Researcher: The target is a DUF2442 domain-containing protein from Gammaproteobacteria, possibly a single domain of it: MTARLIAAWPLERYQIWLAYADGTEGAVDLEDQLAPWSLEPLRDLREFRRLKLDRGQNLLVWPNGIELDPTVLHREIKLRRRRKRVGFR

The starting binder is a nanobody: QVQLVESGGGLVQAGGSLRLSCAASRRDVSTYAMAWFRQAPGKEREFVAKILPFSGSTTYGDSVKGRFTISRDNAEYLVYLQMDSLKPEDTAVYYCAANSGVIVSNSPDQYDYWGQGTQVTVSS

Backbone model:
């Protein structure tokens, strides 16, 4: 059930690359998730790029207590990977 | 439309316990971060606890840590708040909330679905 994240790193703007233990990997764009006012500090790209992987909890965290559970994104990335294997763009 | 309904509130003596329940109207809530907030008269809404859907990670406000426990039952689409060692300062309306987004915080503006609230009154 839980998709274990093994690596994450920032790409351009608000994109991040995610790599999972089951071999799933891909980019996600988080720009549309930053609309709430409490997340305004993360719109500063220097702050956004300070994300870290908490391996013990399997979470992505930012310094101000904002969290992302990477399992939420695992299925979306897995579906994109499956499309590429069958020739989808 | 997700509907959240709180129950279990009431009057209790200081030092006592209560368990609040939050029932969700749809099964896809099992993939949402769920939280409890509370609001005492004359105060702003305060974060109490949250639980993430997949990791099960829990976070507690400083004023309740060690006394309150959030949990969820995905088979029944229920979220609980077990409140032990209750104090008069815990008197408030307690709200269940859900975040259907990807990024989660302790701020109320991250939560897009809210229950109507259940009153908890702790007498000395």
């Amino acid at each position: 059930m839980t998709a274990r994240l093994i690596a994450a790193w920032p790409l351009e703007r608000y994109q991040i690359w995610l790599a999972y233990a089951d071999g799933t990997e891909g980019a996600v764009d988080l720009e549309d998730q930053l609309a709430p006012w409490s997340l305004e500090p993360l719109r500063d790209l220097r702050e956004f790029r300070r994300l870290k992987l908490d391996r013990g909890q399997n979470l992505l965290v930012w310094p101000n207590g904002i969290e992302l559970d990477p399992t939420v994104l695992h299925r979306e990335i897995k579906l994109r990977r499956r499309r590429k294997r069958v020739g989808f763009r | 439309q997700v509907q959240l309904v709180e129950s279990g509130g009431g009057l209790v003596q200081a030092g006592g316990s209560l368990r609040l329940s939050c029932a969700a109207s749809r099964r896809d809530v099992s993939t949402y971060a769920m939280a409890w907030f509370r609001q005492a008269p004359g105060k702003e809404r305060e974060f109490v606890a949250k639980i993430l859907p997949f990791s099960g990670s829990t976070t507690y406000g400083d004023s309740v840590k060690g006394r309150f426990t959030i949990s969820r039952d995905n088979a029944e689409y229920l979220v609980y708040l077990q409140m032990d060692s209750l104090k008069p300062e815990d008197t408030a309306v307690y709200y269940c909330a859900a975040n259907s987004g990807v990024i989660v915080s302790n701020s109320p503006d991250q939560y897009d679905y809210w229950g109507q609230g259940t009153q908890v009154t702790v007498s000395s």

Numbering runs sequentially along each chain, without an antibody scheme. What is the site like?

Modeller: On the target, it includes helical residues Q33, W37, S38, L39 and T71 to L73, and strand residues L59, W62 and I66 to D69. The nanobody meets it with CDR2 and CDR3. All structures and binding outcomes here are model predictions, not assay measurements.

Researcher: The first swap is S107I, in CDR3. The serine only grazes the target's W37 and S38.

Modeller: That is expected to hurt badly, and the model cannot place the variant reliably. Such slight contacts don't explain it, though a larger side chain may not fit this part of the loop.

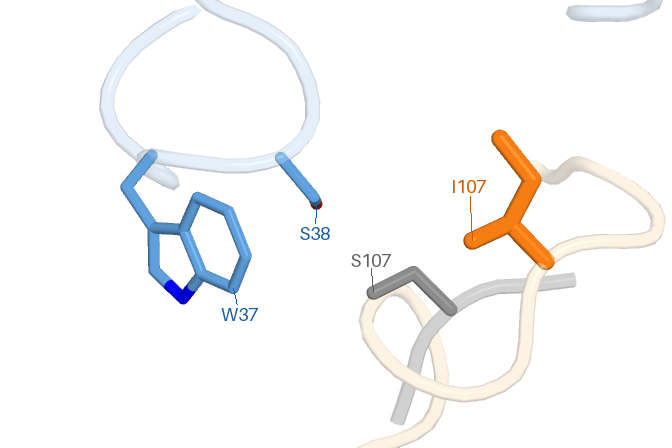
Binder swap S107I near target W37 and S38, with the old side chain gray, the new one orange and target residues blue. Each close-up shows one of several predicted models, with close polar atoms joined by dashes; some don't hold up in repeat predictions, and the text doesn't count them.

Researcher: What about V102N? This CDR3 valine lies against the target's Q33, L68 and L73, and its backbone hydrogen-bonds to Q33.

Modeller: It is a far poorer predicted binder, with no dependable docking. Asparagine probably brings a polar amide into a greasy spot that suits valine.

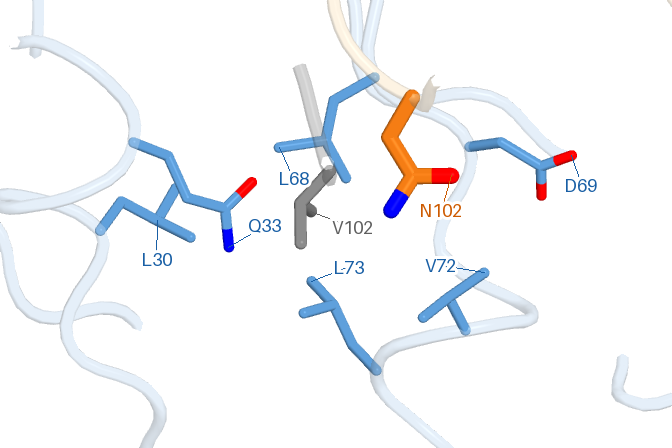
V102N with target L30, Q33, L68, D69, V72 and L73.

Researcher: Back at the serine that brushes target W37 and S38, how does S107N fare?

Modeller: Expect a much weaker binder, again without a trustworthy pose. Polar and hydrophobic replacements both fare poorly, so serine's small size or its hydroxyl may support the loop's shape.

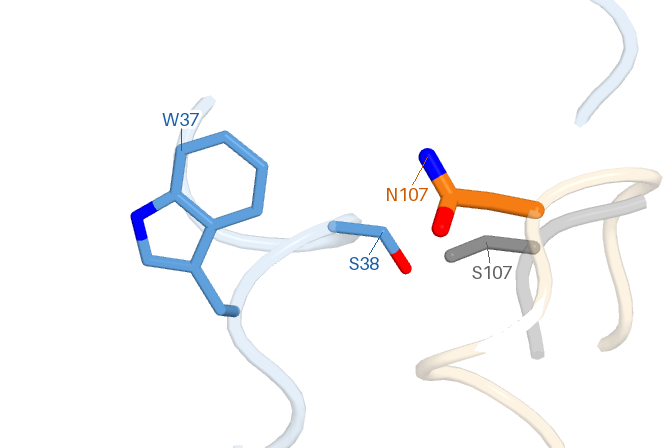
S107N beside target W37 and S38.

Researcher: In CDR2, L52 rests on the target's L59. What does L52M do?

Modeller: It is expected to help, and this variant becomes the current lead. Methionine keeps L59 and also reaches target E67, L68 and D69. Nearby, binder P53 now touches D69, and binder S57 hydrogen-bonds to target Q57. The longer, flexible side chain seems to follow the strand better than branched leucine.

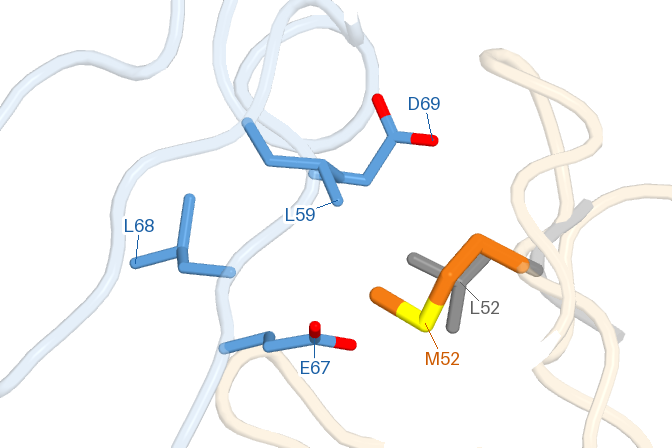
L52M with target L59, E67, L68 and D69.

Researcher: Next is F54E, also in CDR2. The phenylalanine covers target D69, T71 and V72, with backbone hydrogen bonds to T2 and D69.

Modeller: Predicted binding is far weaker than for the current lead. Glutamate retains only the T71 contact. Binder M52 loses target E67 and the S57 hydrogen bond goes, although binder S55 gains a hydrogen bond to D69 and I103 reaches target L30. Losing the ring's broad surface is the likely cause, and an acid beside D69 may add repulsion.

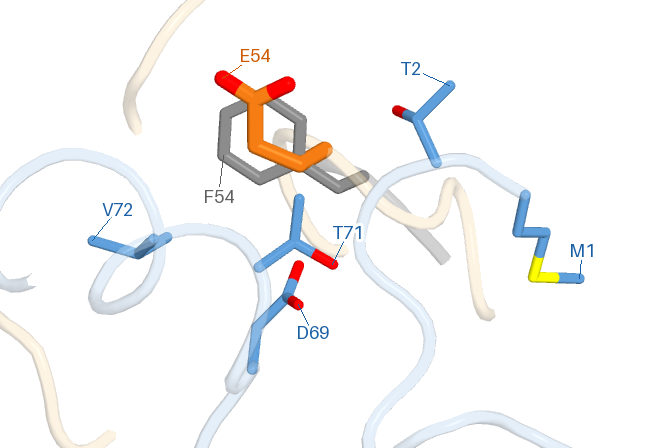
F54E with target M1, T2, D69, T71 and V72.

Researcher: And V102L, where valine sits against target Q33, L68 and L73?

Modeller: This one is a poorer predicted binder. Leucine keeps L73 and the Q33 contacts, including the backbone bond, but trades L68 for V72. Binder M52 also loses target D69. Hydrophobicity alone seems insufficient, and valine's compact shape probably fits better.

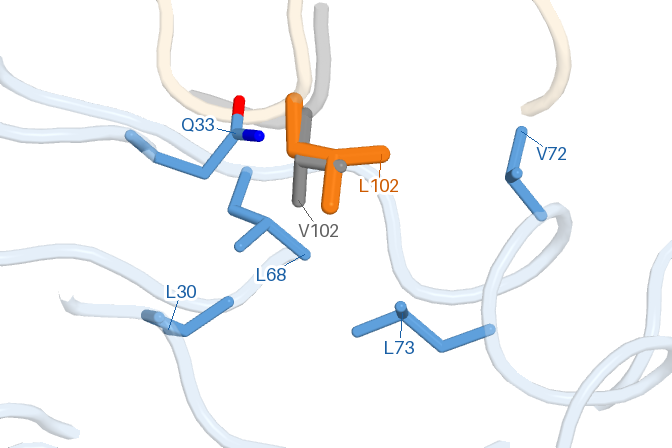
V102L with target L30, Q33, L68, V72 and L73.

Researcher: T58 in CDR2 has no lasting contact with the target. What happens with T58V?

Modeller: Predicted binding is about the same, so the swap isn't kept. Valine also stays clear of the target, which probably explains the tolerance. Binder K50 gains a hydrogen bond to the backbone of target G65, with no evident benefit.

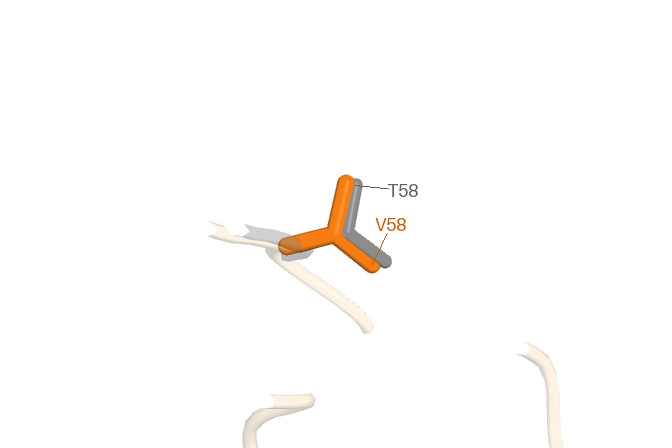
T58V, with no target residue close enough to draw.

Researcher: V104 in CDR3 makes a backbone-to-backbone hydrogen bond with target E67. What of V104N?

Modeller: The swap is expected to hurt severely, and the binder's placement becomes uncertain. Asparagine has the same backbone groups, so that bond alone doesn't explain it. Valine favors an extended, strand-like shape and may suit the hydrophobic surroundings better.

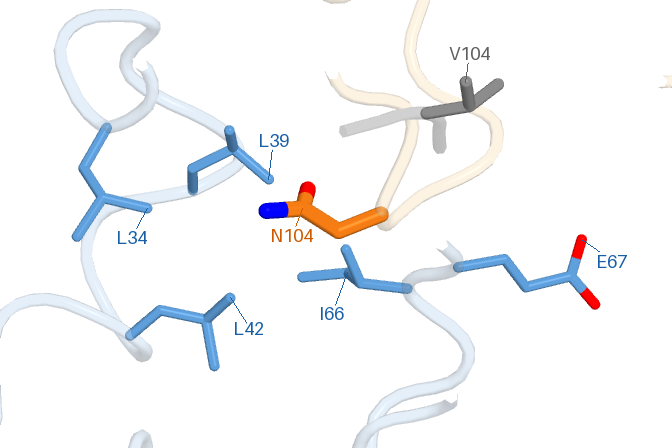
V104N laid onto the earlier design's pose, with target L34, L39, L42, I66 and E67.

Researcher: Further along CDR3, Q110 leans on the target's L39. How about Q110D?

Modeller: That makes a much poorer predicted binder, for which no reliable pose emerges. Aspartate is shorter and charged, so it plausibly covers leucine poorly, while adding an acid right beside the binder's D109.

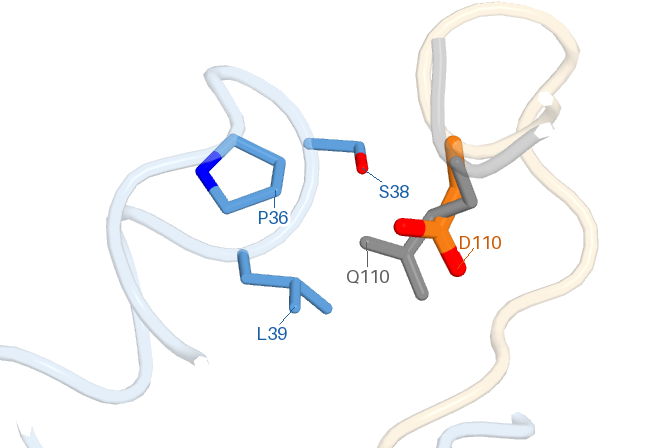
Q110D with target P36, S38 and L39.

Researcher: D109 itself hydrogen-bonds to the backbone of target W37 and S38, and also bonds to and touches the S38 side chain. What does D109I give?

Modeller: It is expected to be a far weaker binder, and the model settles on no convincing arrangement. A carboxylate suits the exposed backbone NH groups often found where a helix begins. Isoleucine's side chain cannot accept hydrogen bonds, so it probably removes an anchor.

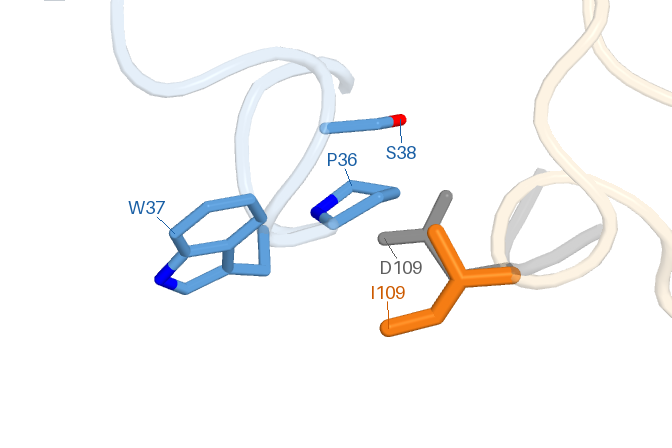
D109I laid onto the earlier design's pose, with target P36, W37 and S38.

Researcher: In CDR2, S57 hydrogen-bonds to the target's Q57 and touches L59. What about S57E?

Modeller: A large loss in predicted binding follows, with the docking left in doubt. Glutamate may be too bulky here, and its charge could be unwelcome near target E67.

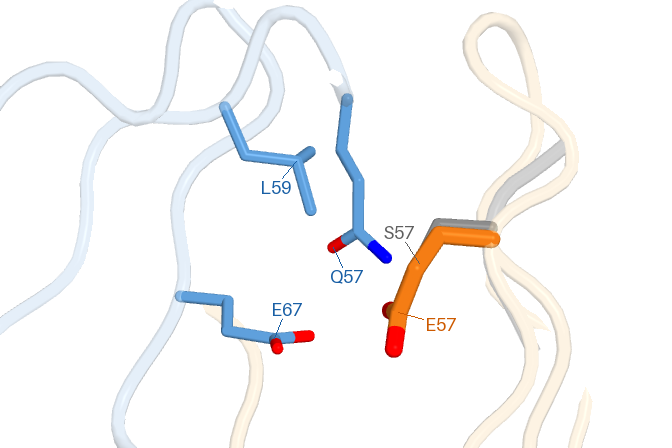
S57E with target Q57, L59 and E67.

Researcher: Consider D109P, replacing the aspartate that bonds to target W37 and S38.

Modeller: It is expected to hurt greatly. Proline touches W37 but makes none of those hydrogen bonds. Binder Q110 picks up a bond to S38, while V102 loses its backbone bond to target Q33 and its L73 contact, and P53 loses D69. As with isoleucine, the missing carboxylate is the likely problem.

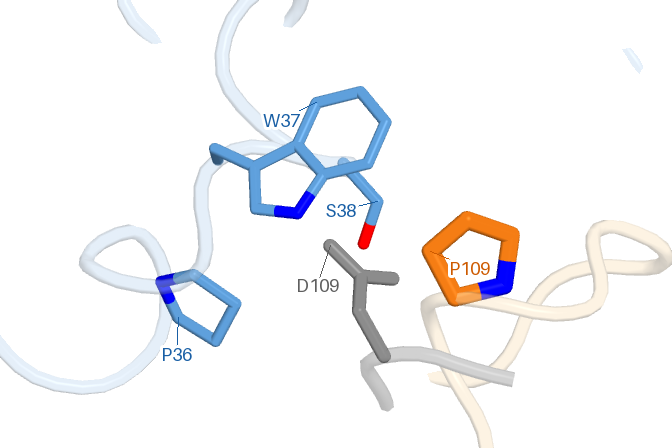
D109P with target P36, W37 and S38.

Researcher: G101 in CDR3 just skims the target's Q33. What does G101H do?

Modeller: Predicted binding hardly changes, and the current lead stays. Histidine also only skims Q33, while binder I103 gains a contact with target L30. There appears to be room for the ring, but little for it to grip.

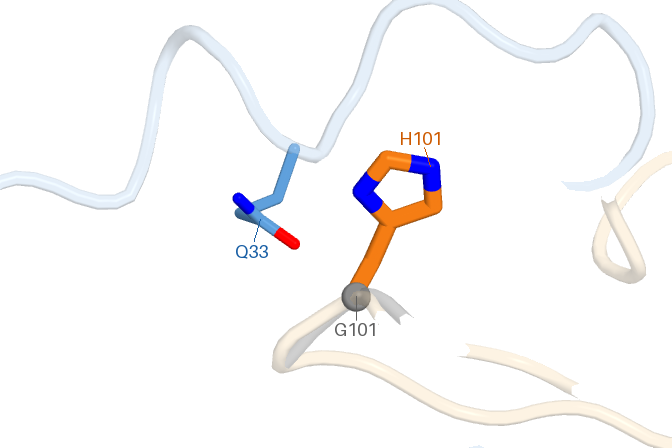
G101H beside target Q33.

Researcher: I103, in the same loop, contacts target Q33 and L39. How does I103L compare?

Modeller: It is expected to be a stronger binder and becomes the current lead, with M52 carried along. Leucine keeps both contacts and adds target W62, I66 and L68, although M52 loses D69. Moving the branch one carbon outward probably lets the side chain settle further into this hydrophobic pocket.

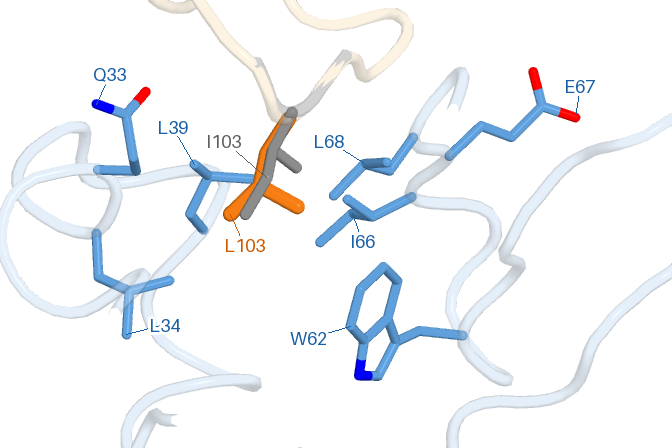
I103L with target Q33, L34, L39, W62, I66, E67 and L68.

Researcher: On this background, what about T58V? The threonine still has no steady partner on the target.

Modeller: Again the prediction is essentially level, and threonine stays. Valine finds no partner either. Binder M52 regains target D69, which suggests that this contact matters little by itself.

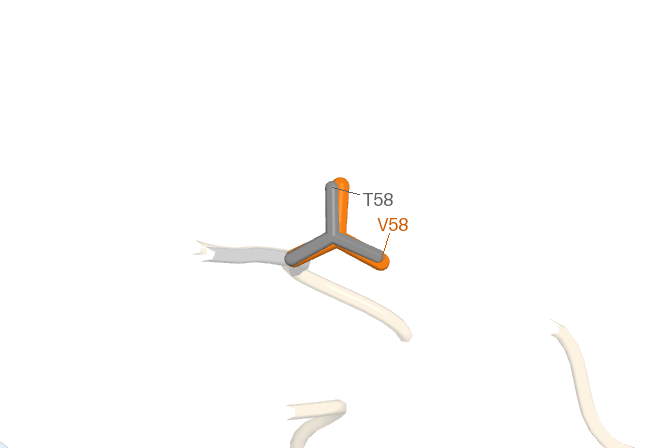
T58V, with no target residue near enough to be shown.

Researcher: Now F54Q. The ring lies over target D69, T71 and V72, and the backbone bonds to D69.

Modeller: This is a far poorer predicted binder. Glutamine keeps the backbone bond but otherwise touches only T71. Binder M52 and S55 gain interactions with target D69, S57 replaces S55 against L59, and D109 loses its bond to the W37 backbone. Since neutral glutamine suffers as glutamate does, the missing ring is a likelier explanation than charge.

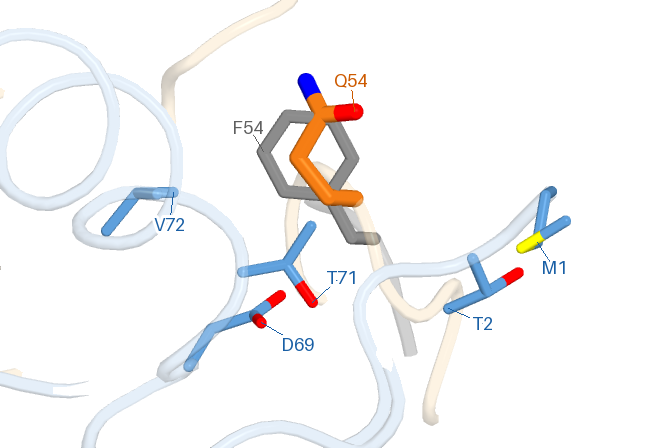
F54Q with target M1, T2, D69, T71 and V72.

Researcher: And V102L with L103 beside it? Valine still meets target Q33, L68 and L73.

Modeller: It is expected to hurt here too. Leucine again holds Q33 and L73 but exchanges L68 for V72. The repeated shift suggests that valine better matches the space beside L68.

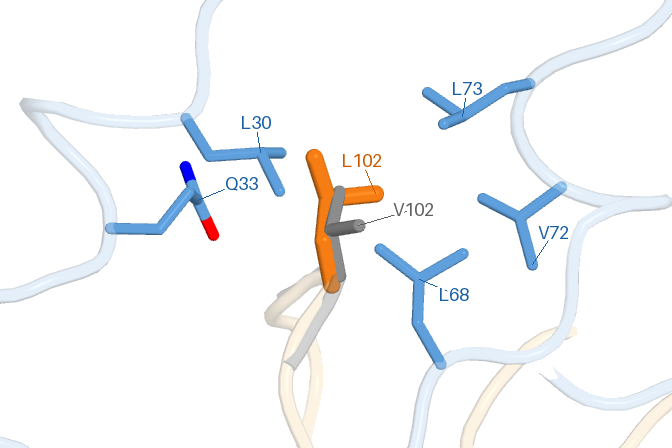
V102L with target L30, Q33, L68, V72 and L73.

Researcher: Which design comes out best overall?

Modeller: The one carrying L52M and I103L. It is a far better predicted binder than the start, with a confidently modelled interface.

Its sequence is: QVQLVESGGGLVQAGGSLRLSCAASRRDVSTYAMAWFRQAPGKEREFVAKIMPFSGSTTYGDSVKGRFTISRDNAEYLVYLQMDSLKPEDTAVYYCAANSGVLVSNSPDQYDYWGQGTQVTVSS

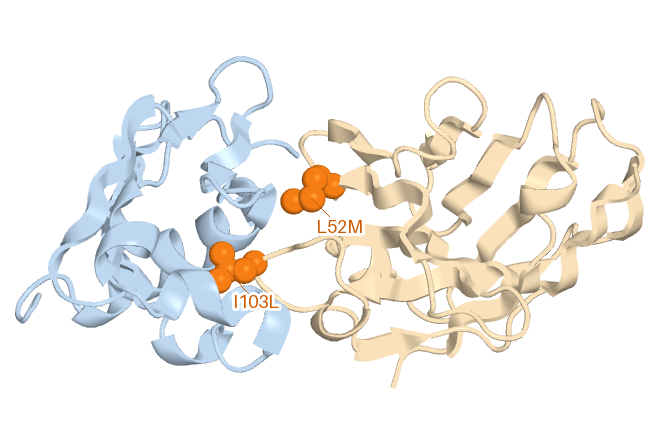
The final complex, with the target pale blue, the binder pale orange and the side chains that differ from the start as orange spheres.

Researcher: So what does this target want from a binder?

Modeller: The predictions favor closely fitted hydrophobic side chains flanked by polar anchors. In CDR2, that means flexible M52 along target L59, E67 and L68, and aromatic F54 over D69, T71 and V72. Binder K50 forms a salt bridge with target E67, though no variant tests it.

In CDR3, they favor compact V102 against target L68 and L73, L103 in the pocket lined by L39, W62, I66 and L68, and V104 pairing with the E67 backbone. Binder D109 supplies a carboxylate for target W37 and S38, while Q110 covers L39.

Binder positions 58 and 101 tolerate the swaps tried without predicted gain. The predictions argue against polar replacements at 54, 102 and 104, leucine at 102, bulkier residues at 107, acids at 57 and 110, and giving up the aspartate at 109.